Q: What surface does the binder cover, and what are the starting sequences?

A: The target is a DUF3892 domain-containing protein from Actinomycetes. A 68-residue minibinder lays its second and third helices across a patch of strands, neighbouring loops and the end of a helix. All structures and binding outcomes here come from prediction, not measurement.

Target: MAEVTIVRVHLEGGTGHEHITEYEWADSSQTKRTGKPDMVNWVSEGGRAWVGQGASRVAALVVRPAHGQPYLRTHADGNWGNNLLSLPRY

Starting binder: NLSREERMNLLFKRAYARAKARGLDLKSDAGISQAIAILLDLMVENGLMGKGWQEDVERFVKFIESQQ

Predicted structure:
């Protein structure tokens, strides 16, 4: 199962996690950008997307709100974390 | 033959033990996030990673809470 590290995010229409429309990610050989619907689907099927490196990395999870499209957010002890919004933007 | 649930429970115990051995603070967001990372690695190694994995993570967090 492949894994990637999300390194930057692109937002449109607002400043929250639901406004991230594209993720820039890296693996051992390349950096690419993937749109939110495809990234969410890949993660939901077991793709591992990390924020951070090494021992401090945290997993991105799918959030499925009552209204709007699913999106990614990092987990933090029963609360949603803000690690993705802290990443550089492009 | 162990069920998927029984196999996952064994991985919960293993991930918890590894997190404790590393000195992670399992009452903190950071410690729990690192314990989750340990679980995900174990799930991949044992062929259990796939669709539904977030439910397994949610159950693991509840398991951690039950051990405190």
């Amino acid at each position: 199962m492949a894994e990637v590290t999300i390194v930057r995010v692109h937002l449109e229409g607002g400043t929250g996690h639901e406004h991230i429309t594209e993720y820039e990610w890296a693996d051992s050989s390349q950096t690419k950008r993937t749109g939110k619907p495809d990234m969410v689907n890949w993660v939901s099927e077991g793709g591992r997307a990390w924020v951070g490196q090494g021992a401090s990395r945290v997993a991105a999870l799918v959030v499925r709100p009552a209204h709007g499209q699913p999106y990614l957010r990092t987990h933090a002890d029963g609360n949603w974390g803000n690690n993705l919004l802290s990443l550089p933007r492009y | 033959n162990l069920s998927r649930e029984e196999r996952m429970n064994l991985l919960f115990k293993r991930a918890y033990a590894r997190a404790k051995a590393r000195g992670l603070d399992l009452k903190s967001d950071a410690g729990i996030s690192q314990a989750i990372a340990i679980l995900l690695d174990l799930m991949v190694e044992n062929g259990l990673m796939g669709k539904g994995w977030q439910e397994d993570v949610e159950r693991f967090v509840k398991f951690i809470e039950s051990q405190q």

Q: The first design makes three substitutions in the binder: D29E, D41L and E65R. Might it be expected to bind more poorly?

A: Yes, far poorer binding is expected, with no reliable pose. In the starting binder, D41 forms salt bridges with target R48 and R57, which leucine cannot do. D29 and E65 both lie near the like-charged target D77. Losing the bridges is a plausible cause, but the three changes cannot be separated.

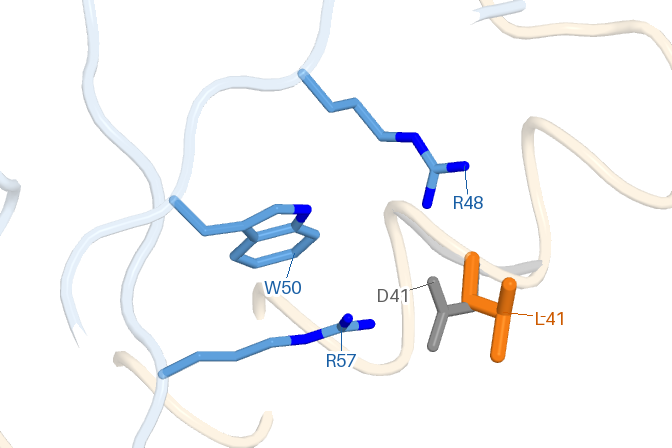
D41L laid onto the earlier pose near target R48, W50 and R57, with the old side chain gray, the new one orange and target residues blue. These views use one predicted model apiece and draw its polar contacts as dashes; some don't hold up in repeat predictions, and the text doesn't count them.

Q: What verdict would you give D29R, M49T and Q54L?

A: Unfavourable; predicted binding drops sharply and the placement becomes uncertain. Binder D29 rests on target A76, M49 lies against target G46 and R48, and Q54 hydrogen-bonds to the backbone of target V62. Threonine has less reach than methionine and leucine lacks an amide, so several losses are possible.

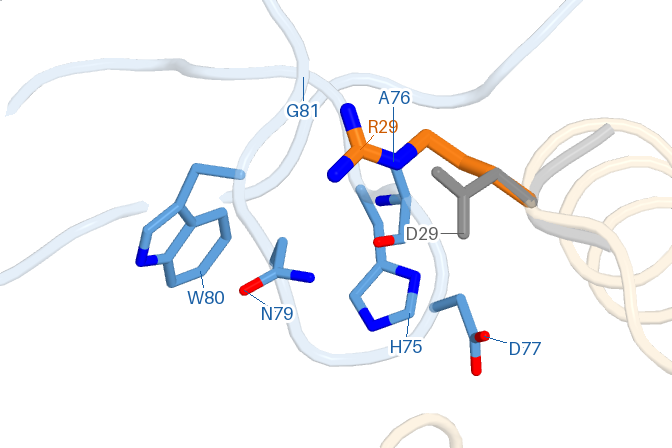
D29R overlaid on the earlier pose near target A76, D77 and W80.

Q: Is D29Q alone predicted to bind less well?

A: Yes, much weaker binding is predicted, again without a dependable pose. Removing a negative charge near target D77 might seem helpful, so the contacts do not explain this. Aspartate's shorter side chain may matter beside target A76.

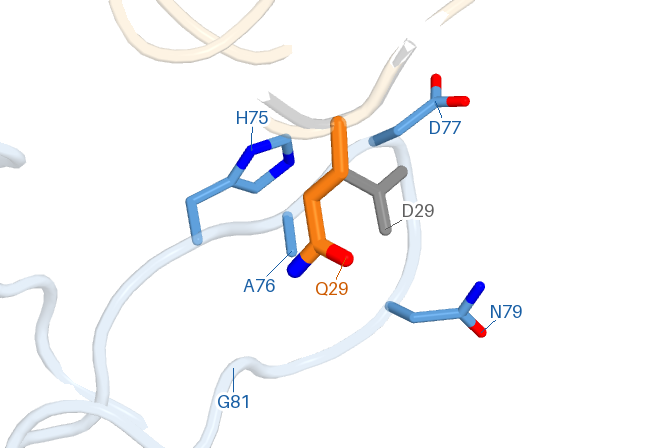
D29Q overlaid on the earlier pose near target H75, A76 and D77.

Q: Might I32P, A37L and M49Q together be expected to weaken binding?

A: Yes, greatly; the prediction finds no convincing complex. Binder I32 touches target D77, A37 sits against target W50, and M49 covers target G46 and R48. Proline could disrupt helix 2, leucine could crowd the tryptophan, and glutamine makes a nonpolar side chain polar. None can be singled out.

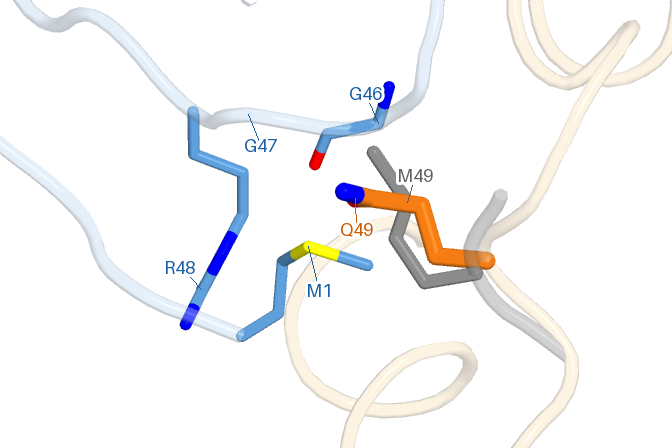
M49Q overlaid on the earlier pose near target G46 and R48.

Q: What is your verdict on V61I?

A: Favourable; predicted binding goes up, and this design replaces the starting binder as the incumbent, the best so far. Both valine and isoleucine only graze target H75. However, binder I32 shifts from target D77 to H75, and binder E65 no longer sits near D77. The extra methylene may help indirectly, by adjusting how the helices settle.

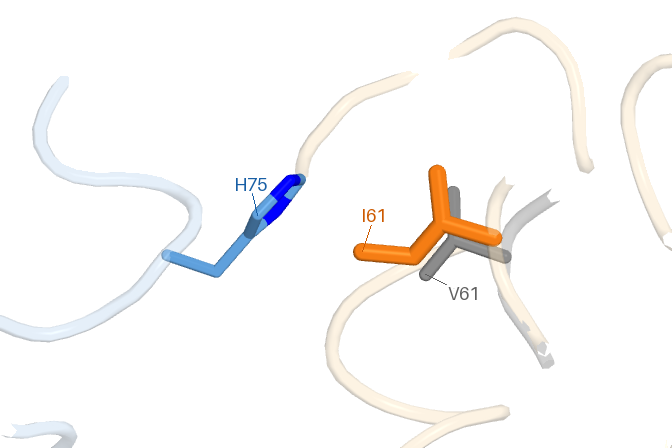
V61I beside target H75.

Q: Would Q54M be expected to bind less well than the incumbent?

A: Yes, far weaker binding is expected, with no settled pose. The binder's glutamine packs against target L61 and V62 and hydrogen-bonds to the V62 backbone. Methionine offers similar length but no amide, which suggests that the hydrogen bond matters.

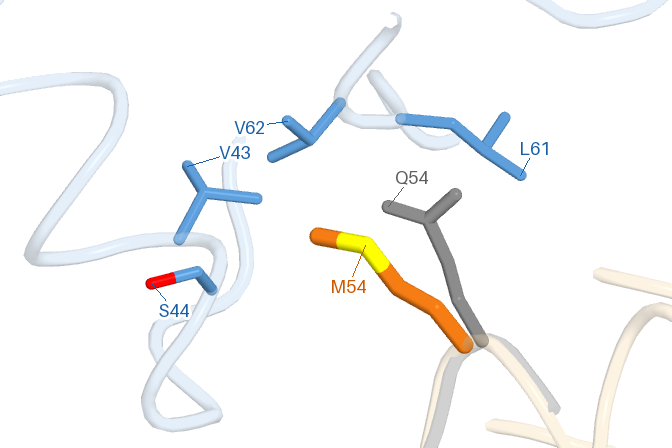
Q54M overlaid on the earlier pose near target L61 and V62.

Q: Might I36W be expected to bind more poorly?

A: Yes, much poorer binding is predicted, and the binder cannot be placed reliably. Binder I36 leans on target H75 from helix 2. A large, rigid indole probably does not fit the space that isoleucine fills.

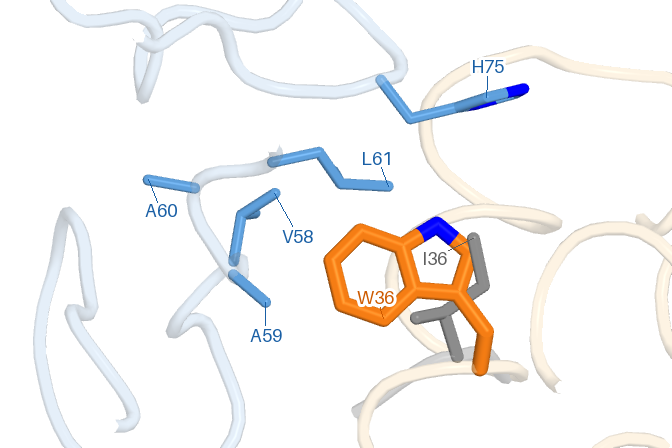
I36W overlaid on the earlier pose near target V58, L61 and H75.

Q: How would you judge A37I?

A: Unfavourable; predicted binding falls steeply, leaving no trustworthy pose. The binder's alanine presses its methyl group against target W50. A branched side chain probably holds the helix away from that ring, which also fits the earlier design containing A37L.

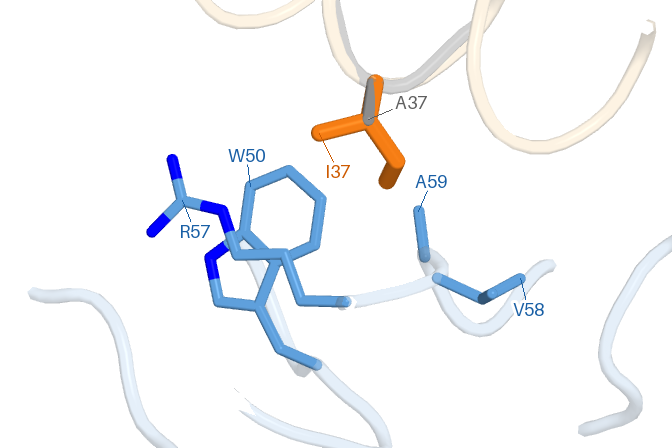
A37I overlaid on the earlier pose near target W50, R57 and A59.

Q: Is weaker binding predicted for D41E, W53V and V57F together?

A: Yes, predicted binding is far weaker, with the placement in doubt. Binder W53 packs against target L61 and hydrogen-bonds to the backbone of target V43; valine could not supply that bond. Phenylalanine adds bulk where binder V57 just brushes target L61, and glutamate moves the charge of binder D41 outward. Any of these could contribute.

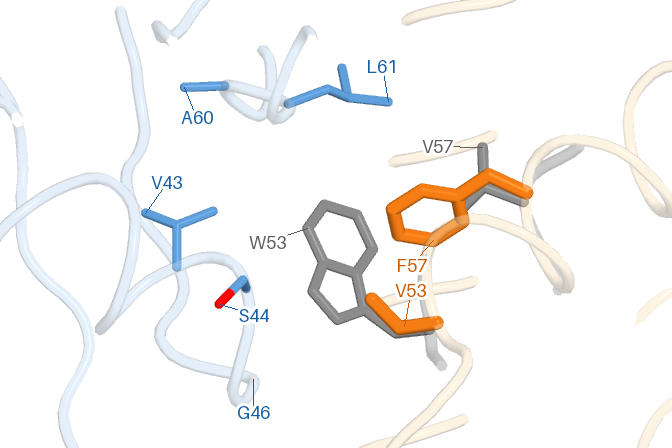
W53V and V57F overlaid on the earlier pose near target V43 and L61.

Q: Might Q34R be expected to bind more poorly?

A: No; it is predicted to bind better and becomes the incumbent. The binder's glutamine touches target S56 and hydrogen-bonds to the backbone of target R57. Arginine gives up that bond, keeps S56 and reaches target W80. Its longer side chain meeting an aromatic ring may account for the gain in this design.

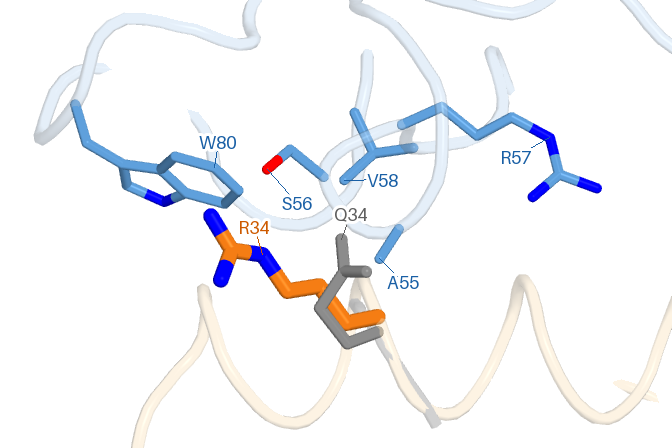
Q34R among target S56, R57 and W80.

Q: What verdict would you give D29W, A30I and S33F?

A: Unfavourable; computed binding drops a long way, and no pose is well supported. In the incumbent, D29 touches target H75 and A76, A30 touches target W80, and S33 meets target V58 and hydrogen-bonds to the backbone of target A76. Enlarging all three probably crowds this close approach.

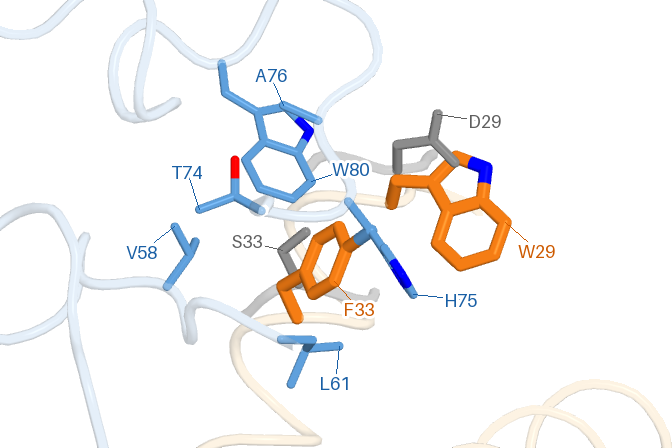
S33F and D29W near target V58, H75, A76 and W80.

Q: Would the design with S33A, L40M and V44F be predicted to bind less well than the incumbent?

A: No; better binding is predicted, and all three carry forward. Binder A33 loses serine's hydrogen bond but packs against target V58 and H75. Binder M40 keeps leucine's contact with target W50 and adds target R48 and A59. Binder F44 keeps target R48 and also reaches target A2. Broader nonpolar packing is a likely reason, though no single substitution can take the credit.

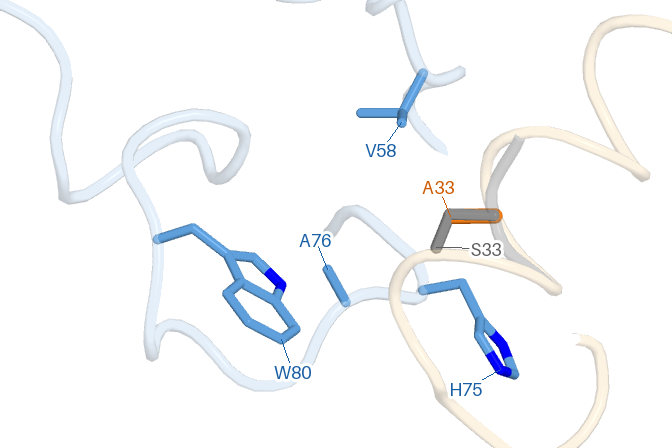
S33A beside target V58, H75 and A76.

Q: Might F44Y be expected to weaken binding?

A: No; predicted binding is similar, so the incumbent stays. Both rings lie against target A2 and R48, and the hydroxyl appears to add nothing.

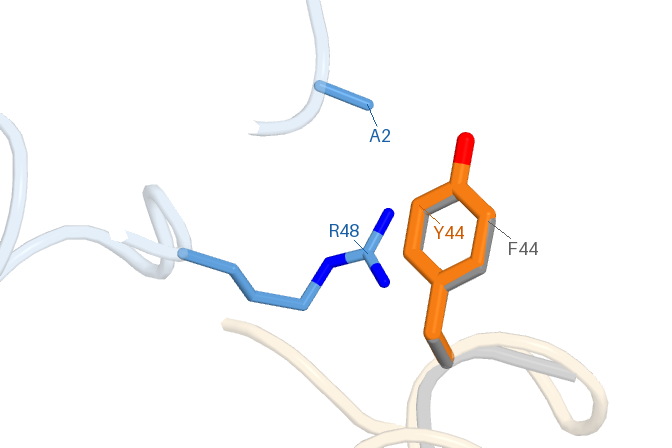
F44Y beside target A2 and R48.

Q: What is your verdict on F44L, Q54R and I61S?

A: Unfavourable; predicted binding is far lower and the pose unresolved. The binder loses its ring against target A2 and R48, its amide at target V62, and its nonpolar side chain near target H75. The earlier Q54M result makes Q54R a suspect, without clearing the others.

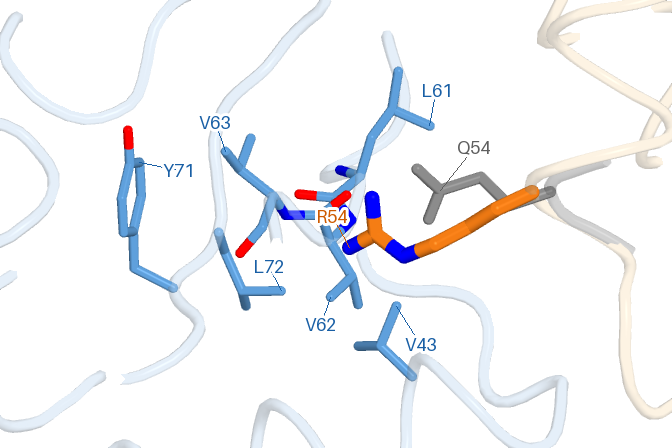
Q54R overlaid on the earlier pose near target L61, V62 and V63.

Q: Would K51N be expected to bind less well?

A: No, comparable binding is expected, and the incumbent keeps its lysine. Either residue in this binder loop touches target E45, so the positive charge seems dispensable.

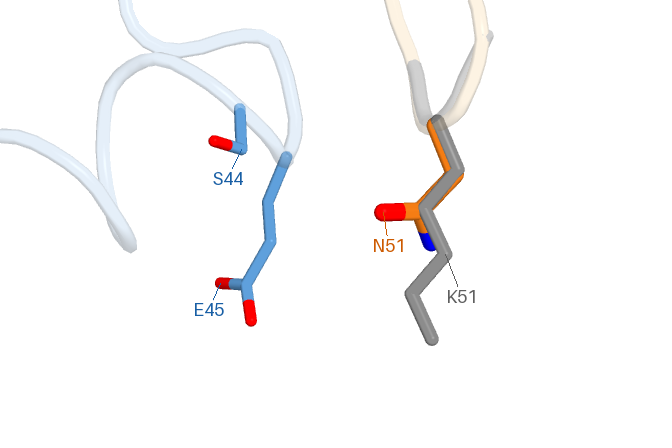
K51N beside target S44 and E45.

Q: Might D41Y be expected to bind more poorly?

A: Yes, far poorer binding is expected, with no credible pose. In the incumbent, D41 pairs with target R57. Tyrosine removes the charge and adds bulk, and either could hurt. Since the design containing D41E also fares badly, length may matter alongside charge.

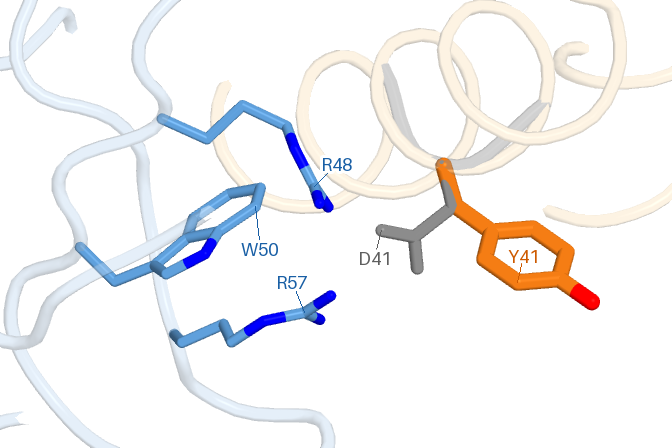
D41Y overlaid on the earlier pose near target R48, W50 and R57.

Q: How would you judge the reversal R34Q?

A: Neutral; predicted binding is flat, and arginine stays. By now binder R34 hydrogen-bonds to the backbone of target A55 instead of packing on W80. Glutamine only skims target A55 through V58, but binder R22 takes up a bond to the A55 backbone, perhaps compensating. Arginine's earlier advantage seems to depend on its surroundings.

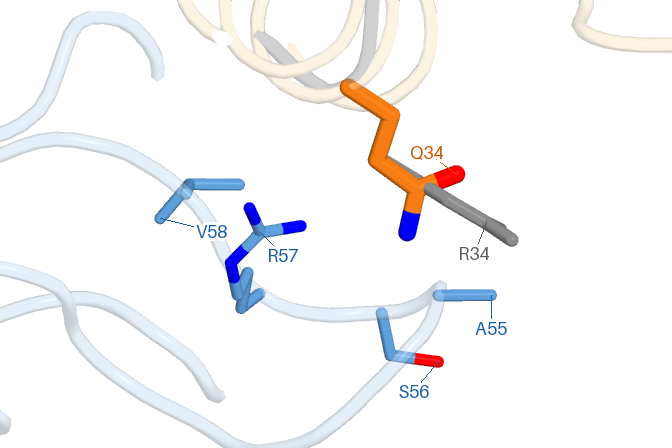
R34Q beside target A55, S56, R57 and V58.

Q: Is M49L predicted to bind less well than the incumbent?

A: No, comparable binding is predicted, and methionine is retained. Leucine covers target G46 and R48 just as methionine does. Binder M40 loses touch with target W50 and binder D41 comes near the like-charged target E3, apparently at little cost.

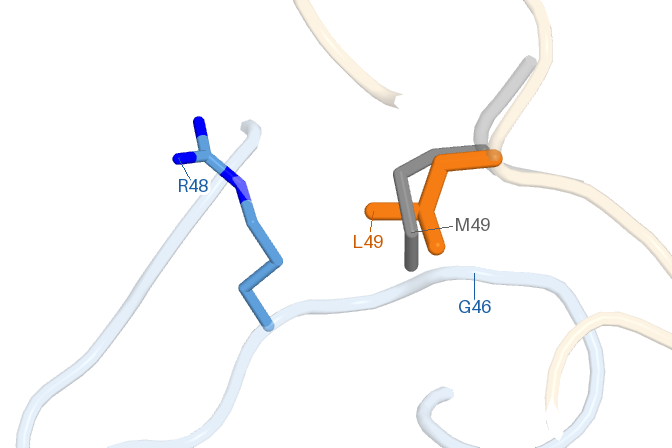
M49L beside target G46 and R48.

Q: Which design is best overall?

A: The one carrying S33A, Q34R, L40M, V44F and V61I. It is predicted to bind far better than the starting binder, with a confidently modelled interface.

Final binder: NLSREERMNLLFKRAYARAKARGLDLKSDAGIARAIAILMDLMFENGLMGKGWQEDVERFIKFIESQQ

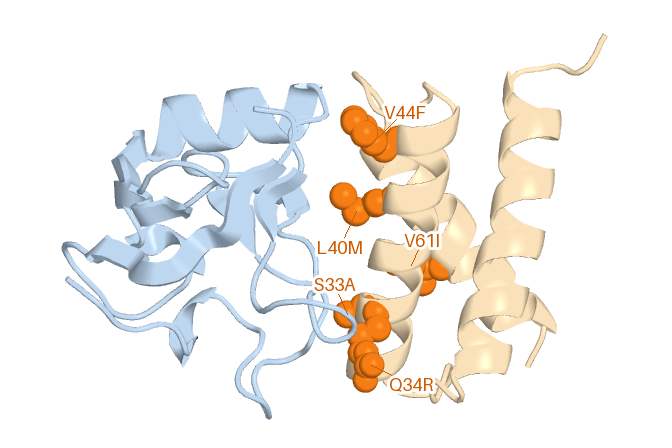
The whole final complex, with the target pale blue, the binder pale orange and the side chains that differ from the start as orange spheres.

Q: What does this target want from a binder?

A: The predictions favour a closely fitting helix 2 held by specific polar contacts. Keep binder D41 for its salt bridge to target R57, Q54 for its bond to the target V62 backbone, and D29 beside target A76. Binder W53, bonded to the target V43 backbone, also looks worth keeping, though it is never changed alone.

They favour alanine at binder position 37 against target W50 and isoleucine at 36 against target H75. Binder A33, M40 and F44 help as a set, with tyrosine also acceptable at 44, and isoleucine is preferred to valine at 61. There is some freedom at binder positions 34 (arginine or, in the final setting, glutamine), 49 (methionine or leucine) and 51 (lysine or asparagine).

They argue against extra bulk at binder positions 36 and 37, against trading the polar groups at 41 and 54 for hydrophobic ones, and against replacing D29 merely because a like charge lies nearby.